# Design review: a minibinder for a Xanthomonadaceae DUF1629 protein

A tryptophan on one strand of this target, a DUF1629 domain-containing protein from Xanthomonadaceae, offers a binder both a backbone to pair with and a broad ring to lie against. All structures and binding outcomes here are predicted, not measured.

Target sequence: MRRGGPGHGAVFENRKILMTPPRLILRPAEGGFPPMREVPRIVYDPKRGPPPEDLEGGMSGYWLVSARLKKVFEAVDPKGFEFVECDYRLEDGSKGPSHFLCDVVRNLDALDEESSRLNIKISDDYPEGKFYNFAGGISLSFRKEIVNGAHVFRMPYSGRYVICDRILRDAIYDAGIGSESGSDGIWLEDASDY

Starting 92-residue binder: GFLKFILKSLGQETAEGFLEDLEKMKSSKDPAVLDDALVIIAQIAEHIKAKGRLTEEKIEDFEEALERVEENANGDEELLEMIEEIEELINE

Modelled complex:
């Protein structure tokens, strides 16, 4: 398991009623936040696991981020992210530290497939006709003219994975967030090292 | 040179193929990984359904995938509720 730190205790309490008409909110394949009926509510349940810290997954395809990580993201690449503030409650009903649902919304078809090594699957069953599989070792090269100075992005065929550059990595580490072990919920791997 | 980093959240794993990729995620005991698997299942199912190509065979494949996630959810009420909602989505 790659989860080295906290986070299982954050329960997305009202997720199944946030859509209109009421139904489960799920990150769409194209990303972003649809209109929501009410503020997302997160409740800490210590029986389920430790409390959220800076970055958690498992939120219907979104991240849950701390206020300090949100500030880093906004400082480095404000157009690459979207945020929705949560109503976060501790077990006793009091307010917890501010947390936000977060999505990386810049979607760039930036992979240089000819210079990269990865499994590429083609099928009309995939939302965009193609699927990038990173299992089994990868080596990724990106087209600079498409990345065009972006510090963070997703690719249309691999929505789970977020690509960032050294500038964003360094900003996260300079804020005291992240570690090589991933114990605080963030793990950064060099895409060319697989 | 330009540094290219994969920014990973807790619980994310690599997947391979349509349902084969989900096999690895469905076997996890990590609720966040199981949550991600459910999102992927739902995204693919909605796409196929929107194209009018959700056959009985594909429905059975999705339900089998959901059963695998349910087995590994170990009674987690949040995951069980997501599974129920996704089953409704698939069978609409």
């Amino acid at each position: 398991m790659r989860r080295g730190g906290p986070g299982h205790g954050a329960v997305f309490e009202n997720r199944k009623i946030l859509m209109t008409p009421p139904r489960l909110i799920l990150r769409p394949a194209e990303g972003g936040f649809p209109p929501m009926r009410e503020v997302p509510r997160i409740v800490y349940d210590p029986k389920r696991g430790p409390p959220p810290e800076d970055l958690e997954g498992g939120m219907s395809g979104y991240w849950l981020v701390s206020a300090r990580l949100k500030k880093v993201f906004e400082a480095v690449d404000p157009k690459g992210f979207e945020f929705v503030e949560c109503d976060y409650r501790l077990e006793d009903g009091s307010k917890g530290p501010s947390h936000f649902l977060c999505d990386v919304v810049r979607n760039l078809d930036a992979l240089d497939e000819e210079s990269s090594r990865l499994n590429i699957k083609i099928s009309d069953d995939y939302p965009e006709g193609k699927f990038y599989n990173f299992a089994g070792g990868i080596s990724l090269s990106f087209r600079k003219e498409i990345v065009n100075g972006a510090h963070v992005f997703r690719m249309p065929y691999s929505g789970r994975y977020v690509i960032c550059d050294r500038i964003l990595r360094d900003a996260i580490y300079d804020a005291g967030i992240g570690s090589e072990s991933g114990s605080d919920g963030i793990w950064l791997e060099d895409a060319s090292d697989y | 040179g330009f540094l290219k980093f994969i920014l990973k959240s807790l619980g994310q794993e690599t997947a391979e193929g349509f349902l084969e990729d989900l096999e690895k995620m469905k076997s996890s005991k990590d609720p966040a990984v199981l949550d991600d698997a459910l999102v992927i299942i739902a995204q693919i199912a909605e796409h196929i359904k929107a194209k009018g190509r959700l056959t009985e065979e594909k429905i059975e494949d999705f339900e089998e995938a959901l059963e695998r996630v349910e087995e590994n959810a170990n009674g987690d009420e949040e995951l069980l509720e997501m599974i129920e909602e996704i089953e409704e989505l698939i069978n609409e």

That tryptophan is W187. Binder residues 4 to 8 form a strand that hydrogen-bonds to the target backbone at W187, E189 and A191 on one side, and V162 and C164 on the other. The binder's helices and loops extend the interface to target R15, R48 and D125. Each mutant is made from the incumbent, the best design so far.

## The strand and its outlying contacts

With L10F/D76Y/M82Y, the binder may well bind less avidly, by prediction. Its loops lose L10's contact with target G185 and D76's salt bridge to target R48, while Y82 in helix 4 adds target L26. The pose shifts, parting binder L3 from target R166, and the added packing apparently fails to cover the losses.

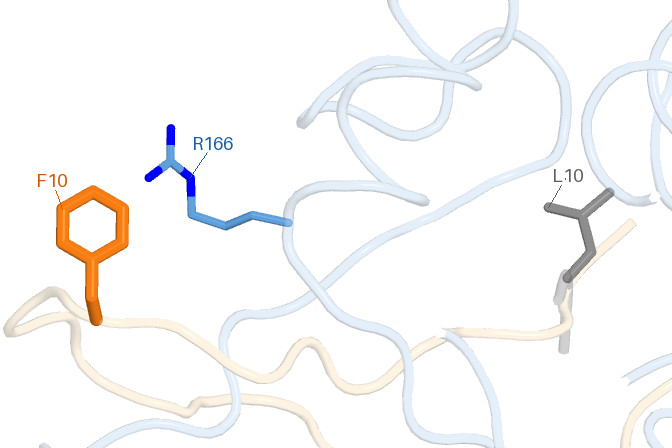
L10F is shown with target R166, the old side chain in gray, the new in orange and the target in blue. Here and below, any dashes link polar atoms that lie close in one sampled model; the description keeps to bonds found in a majority of the models.

With K4P/L7T/D30F in place, the binder is predicted to underperform the incumbent. Its strand loses backbone bonds to target A191 and V162, along with hydrophobic packing, while loop residue F30 gains target G7. Proline has no amide hydrogen to donate, which plausibly harms the pairing.

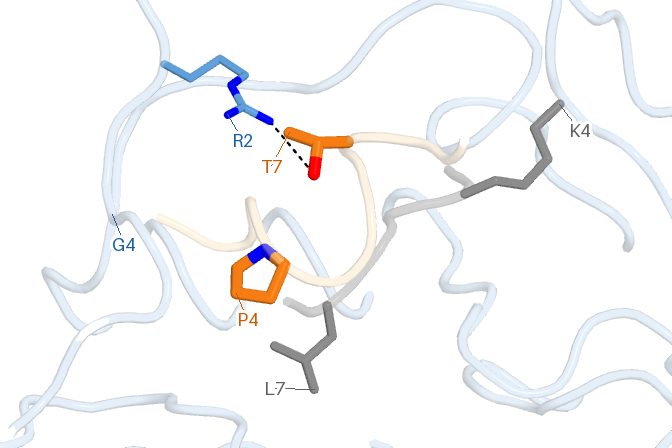
K4P and L7T are shown with target R2 and G4.

The model suggests that K8T/H47Y/I48H leaves affinity about where it was. Binder T8 keeps the backbone bond to target W187 but gives up the salt bridge to E189. In helix 2, Y47 loses hydrogen bonds to target D124 and Y126, while H48 gains one to D125. Backbone pairing may matter more than charge at position 8.

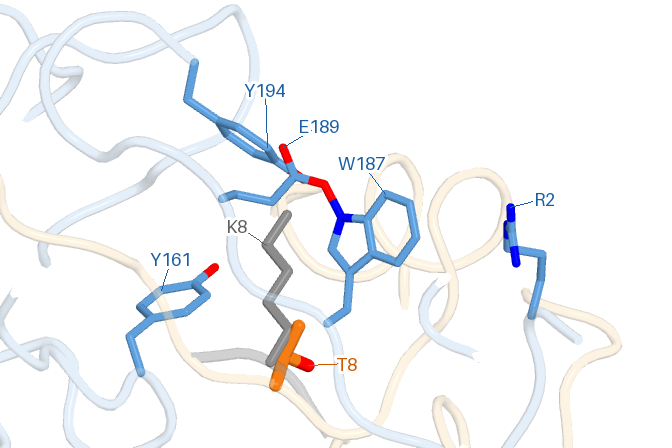
K8T is shown with target Y161, W187, E189 and Y194.

Within the binder, the I6V/E16N/D36N/D76W change greatly decreases predicted affinity. No reliable pose emerges, so the new contacts are unknown. Valine shortens a side chain that lay against target F134, Y161 and A191, and tryptophan removes the charge facing target R48; either could contribute.

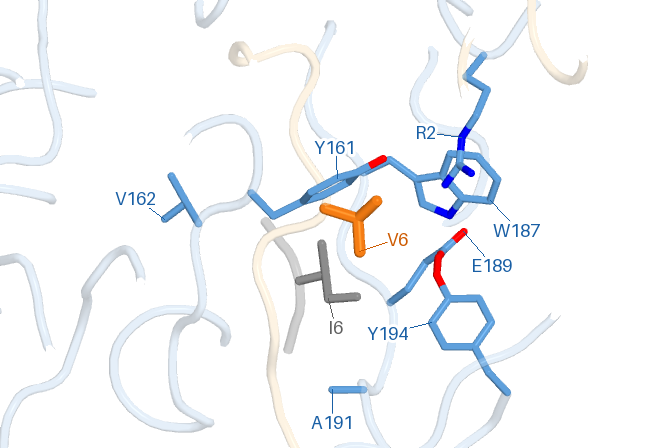
I6V is laid onto the earlier pose, with target Y161, E189 and A191.

With F2K/A32F/D35G/Q43Y, the binder is expected to bind far less avidly. Its N-terminal loop loses packing against target V147 and D165. In helix 2, G35 forfeits the salt bridge to target R15 and the hydrogen bond to S60, F32 only grazes the target, and Y43 keeps a bond to target R27. The losses at binder positions 2 and 35 are the likeliest causes.

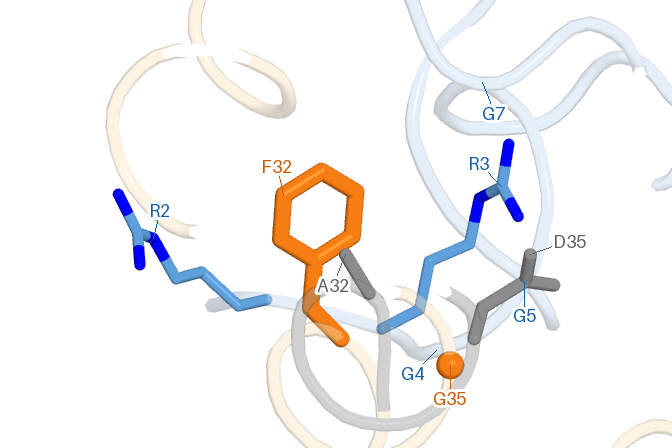
A32F and D35G are shown with target R2, R3, G4, G5 and G7.

With S9T/L10F/P31T/A42V in place, the binder falls far below the incumbent in predicted binding. Just beyond the strand, S9 and L10 previously met target W63 and G185, while the two helix 2 positions made little or no contact. The mutant cannot be placed reliably, leaving the cause open.

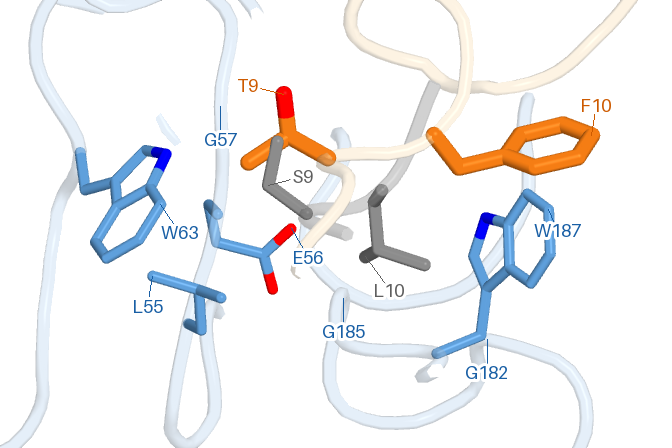
L10F and S9T are shown with target W63, G185 and W187.

The model suggests that L7R/A15W/M25Q/K58F leaves affinity roughly unchanged. Binder R7 loses leucine's contacts with target W63, V162 and L188, and F58 in helix 3 loses the salt bridge to target D125. Binder W15 and Q25 make no lasting contact. The pose shifts, and the contacts do not explain why these losses cost so little.

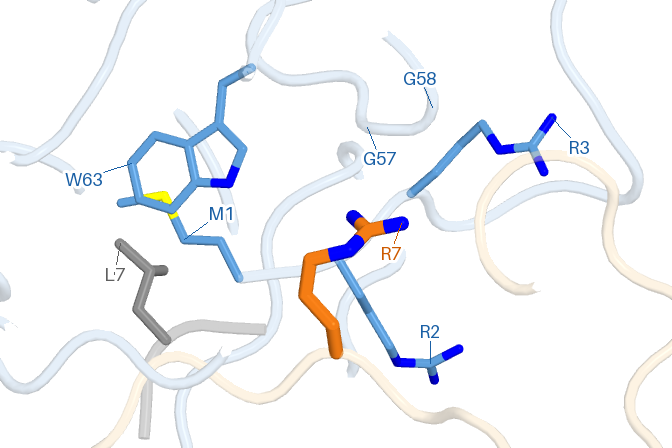
L7R is shown with target G57, G58 and W63.

## The aromatic patches and the strand's side chains

Within the binder, the T14E/F18S/I48L change does not appreciably alter predicted affinity. The backbone bond to target Y161 passes from binder loop position 14 to 15, S18 settles against target Y126 and F131, and L48 stays against target D125. The loop seems able to exchange one contact for another.

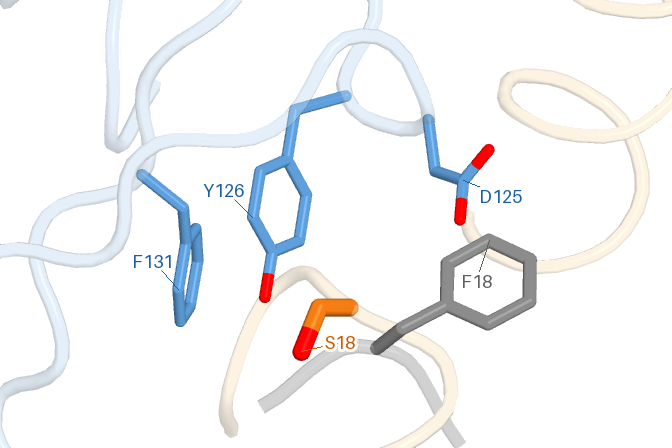
F18S is shown with target D125, Y126 and F131.

With K4F/D30N/V33A/M82E, the modelled binder may well bind less avidly. Its F4 keeps the strand pairing and reaches beyond target F142 to V147, F153, I163 and D165, while binder N30 and A33 make little or no contact. However, E82 gives up methionine's packing on target R15 and L24, and binder D35 loses its salt bridge. These losses may outweigh a good aromatic fit.

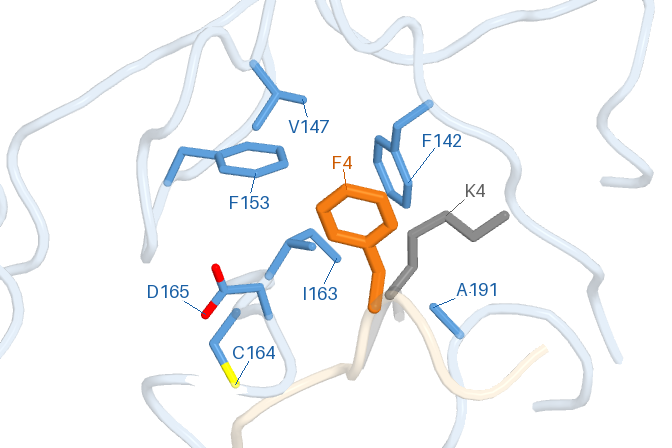
K4F is shown with target F142, V147, F153, I163 and D165.

With F5M/V39F/E85L in place, the binder is predicted to underperform the incumbent by a wide margin. Its M5 takes up target W63, V162 and L188, formerly partners of binder L7, and K4 loses its bond to target A191, suggesting a slipped strand register. In the helices, F39 adds target L26 and R27, and L85 stays on target L24.

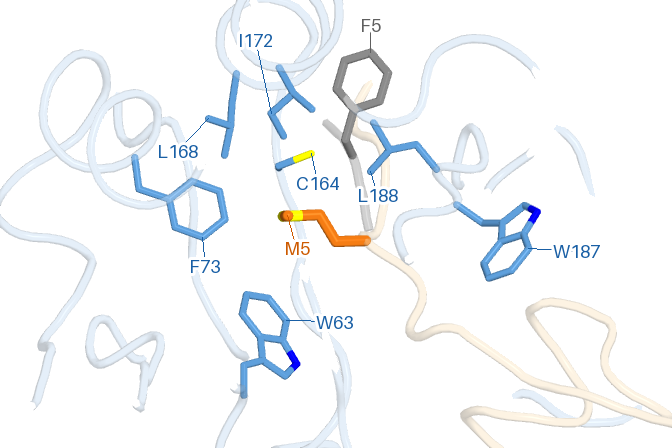
F5M is shown with target W63, F73, C164 and L188.

## The helices and the target's glycine-rich loops

The model suggests that T14N/A32I/K58R/E92S leaves affinity lower than before. Binder I32 gains packing against target G7, H8 and G57, R58 preserves the salt bridge to target D125, and the terminal S92 stays free. Binder N14 loses the backbone bond to target Y161, this time with no neighbor taking over, which may explain the decline.

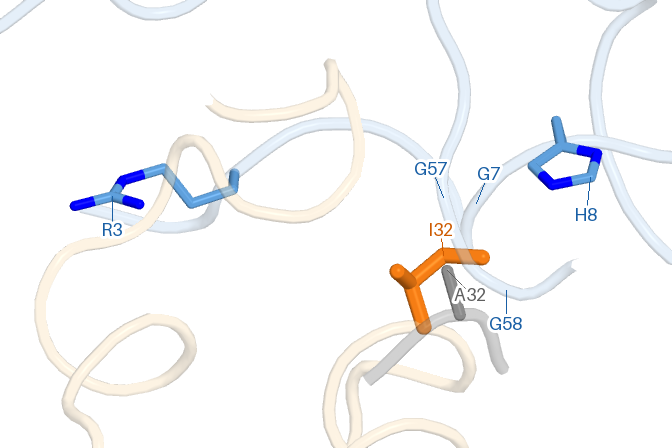
A32I is shown with target G7, H8 and G57.

Within the binder, the D35E/E78S/E81L change leaves computed affinity much the same. Its E35 keeps the salt bridge to target R15 and the bond to S60, so a longer acid seems acceptable. In helix 4, S78 hydrogen-bonds to target R15 and L81 rests against R15 and K16. Losses elsewhere, including binder M82's contact with target L24, may offset these gains.

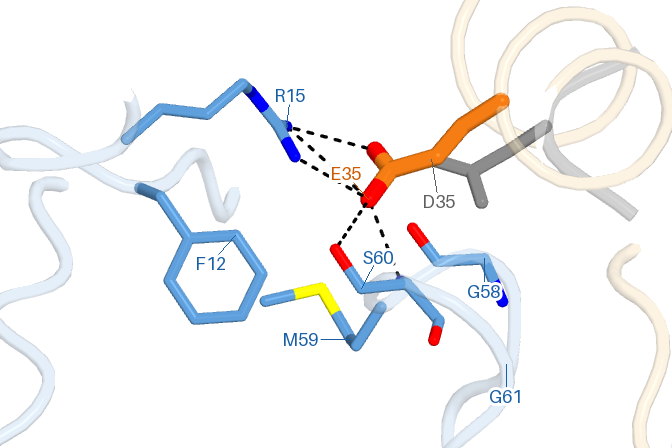
D35E is shown with target R15, G58, M59 and S60.

## The strand's center and flanking loops

With F5Y/Q12Y/D30G/I86V, the binder is expected to bind far less avidly. Of the replaced residues, only F5 had substantial contacts, including target C164, D165, R169 and E189. An added hydroxyl might fit poorly there, but without a dependable pose this is conjecture.

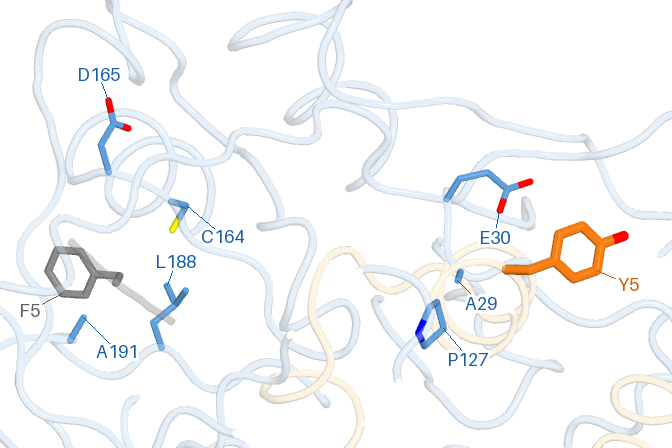
F5Y is laid onto the earlier pose, with target C164, D165 and L188.

With F5E/I6F/E16G/E78I in place, the binder is predicted to outperform the incumbent, and all four replacements are carried forward. In a shifted pose, E5 only brushes target C164, and F6 meets target L188 instead of F134, Y161 and A191. Binder G16 makes no lasting contact, while I78 gains target V11 and R48. With several strand bonds lost, the contacts do not readily explain the improvement.

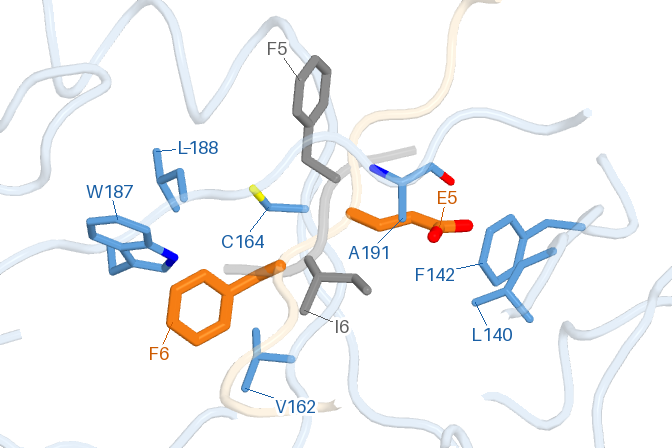
F5E and I6F are shown with target L140, F142, C164 and L188.

The model suggests that K4Y/E13K/K26V leaves affinity lower than the new incumbent's. Binder Y4 gains target F142, V147 and D165, where lysine only grazed E189, and V26 in helix 1 stays off the interface. Loop residue K13 reaches target W187 but brings a positive charge near target R2. That repulsion, or the loss of binder D35's salt bridge as the pose shifts, could be responsible.

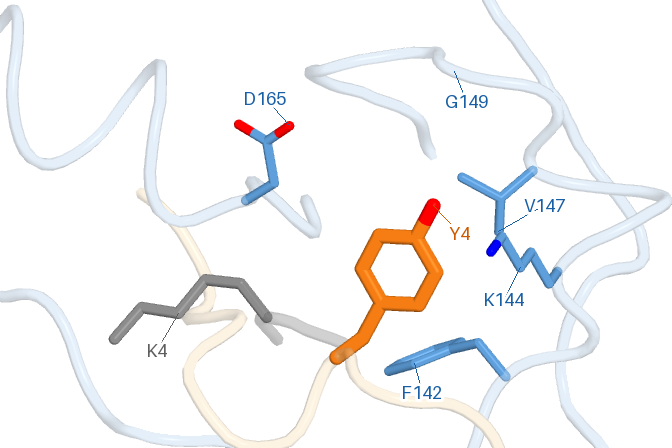
K4Y is shown with target F142, V147 and D165.

Within the binder, the L3K/K4Y/L10K change increases predicted affinity, and this mutant becomes the incumbent. Its Y4 lies against target F142, F153, I163 and D165 and restores the backbone bond to A191. Position 3 moves from target F142 to R166, previously unengaged position 10 meets target W187, and binder E5 gains a salt bridge to target R169. Since K4Y also appears in a losing mutant, context seems to matter: removing binder L3 may free the patch for the ring.

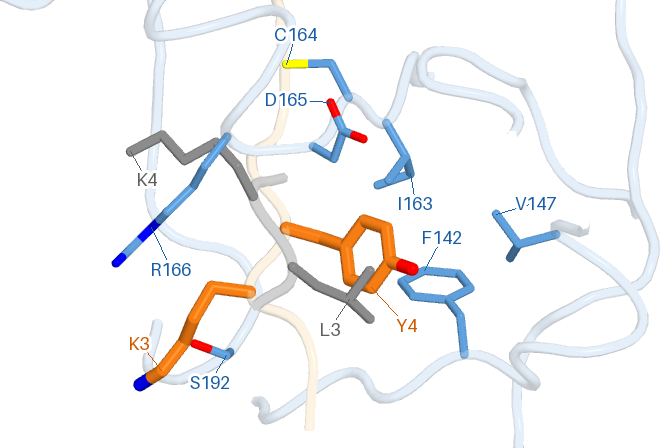
K4Y and L3K are shown with target F142, I163, D165 and R166.

With L7P/S9Q/E85R, the modelled binder may well bind far less avidly. No trustworthy pose remains. Binder L7 had paired with target V162 and packed against W63, F73 and L188, an arrangement proline would probably disrupt. Enlarging binder S9, or reversing the charge of E85 beside target R23, could also contribute.

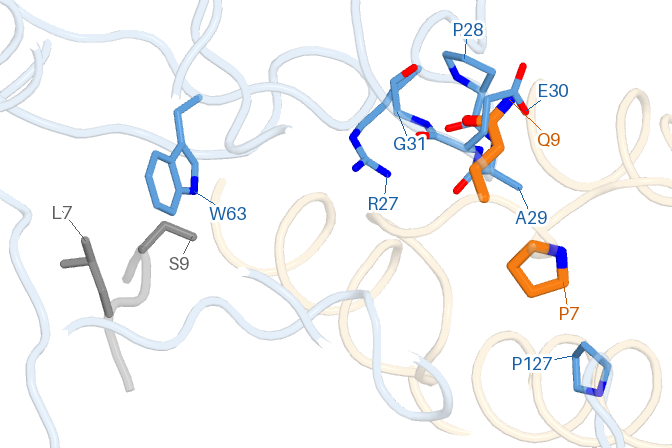
L7P and S9Q are laid onto the earlier pose, with target R27, A29, W63 and P127.

## The whole interface

The best design combines F5E/I6F/E16G/E78I with L3K/K4Y/L10K and is predicted to bind far better than the start, with a confidently modelled interface.

Final sequence: GFKYEFLKSKGQETAGGFLEDLEKMKSSKDPAVLDDALVIIAQIAEHIKAKGRLTEEKIEDFEEALERVEENANGDEILLEMIEEIEELINE

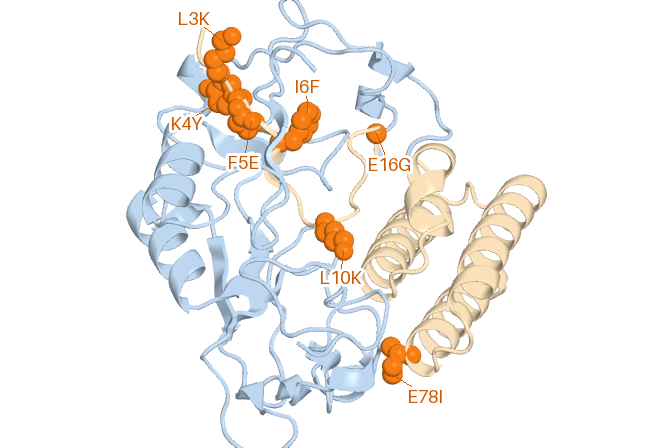
The final complex shows the target in pale blue, the binder in pale orange and the side chains changed from the start as orange spheres.

Every replacement comes in company, so preferences for single positions are inferences. The predictions favor a binder strand at positions 4 to 8, paired along both edges. It carries an aromatic ring at 4 for target F142 and F153, an acid at 5 for target R169, and phenylalanine at 6 for target F134, I138, L140 and Y161. Leucine at 7 suits the patch at target W63, although one arginine mutant holds level. Lysines at 3 and 10 flank the strand.

Beyond it, the predictions favor an acid at binder position 35 for target R15, since mutants seen to lose that salt bridge fare worse. The best design also keeps D76 for target R48, and nonpolar V39 and M82 for target I25 and L24. The changes to avoid on present evidence are proline in the strand, methionine or tyrosine at 5, larger residues at 9, phenylalanine at 10 and aromatic rings at 76, all of which appear only in mutants with weaker predicted binding.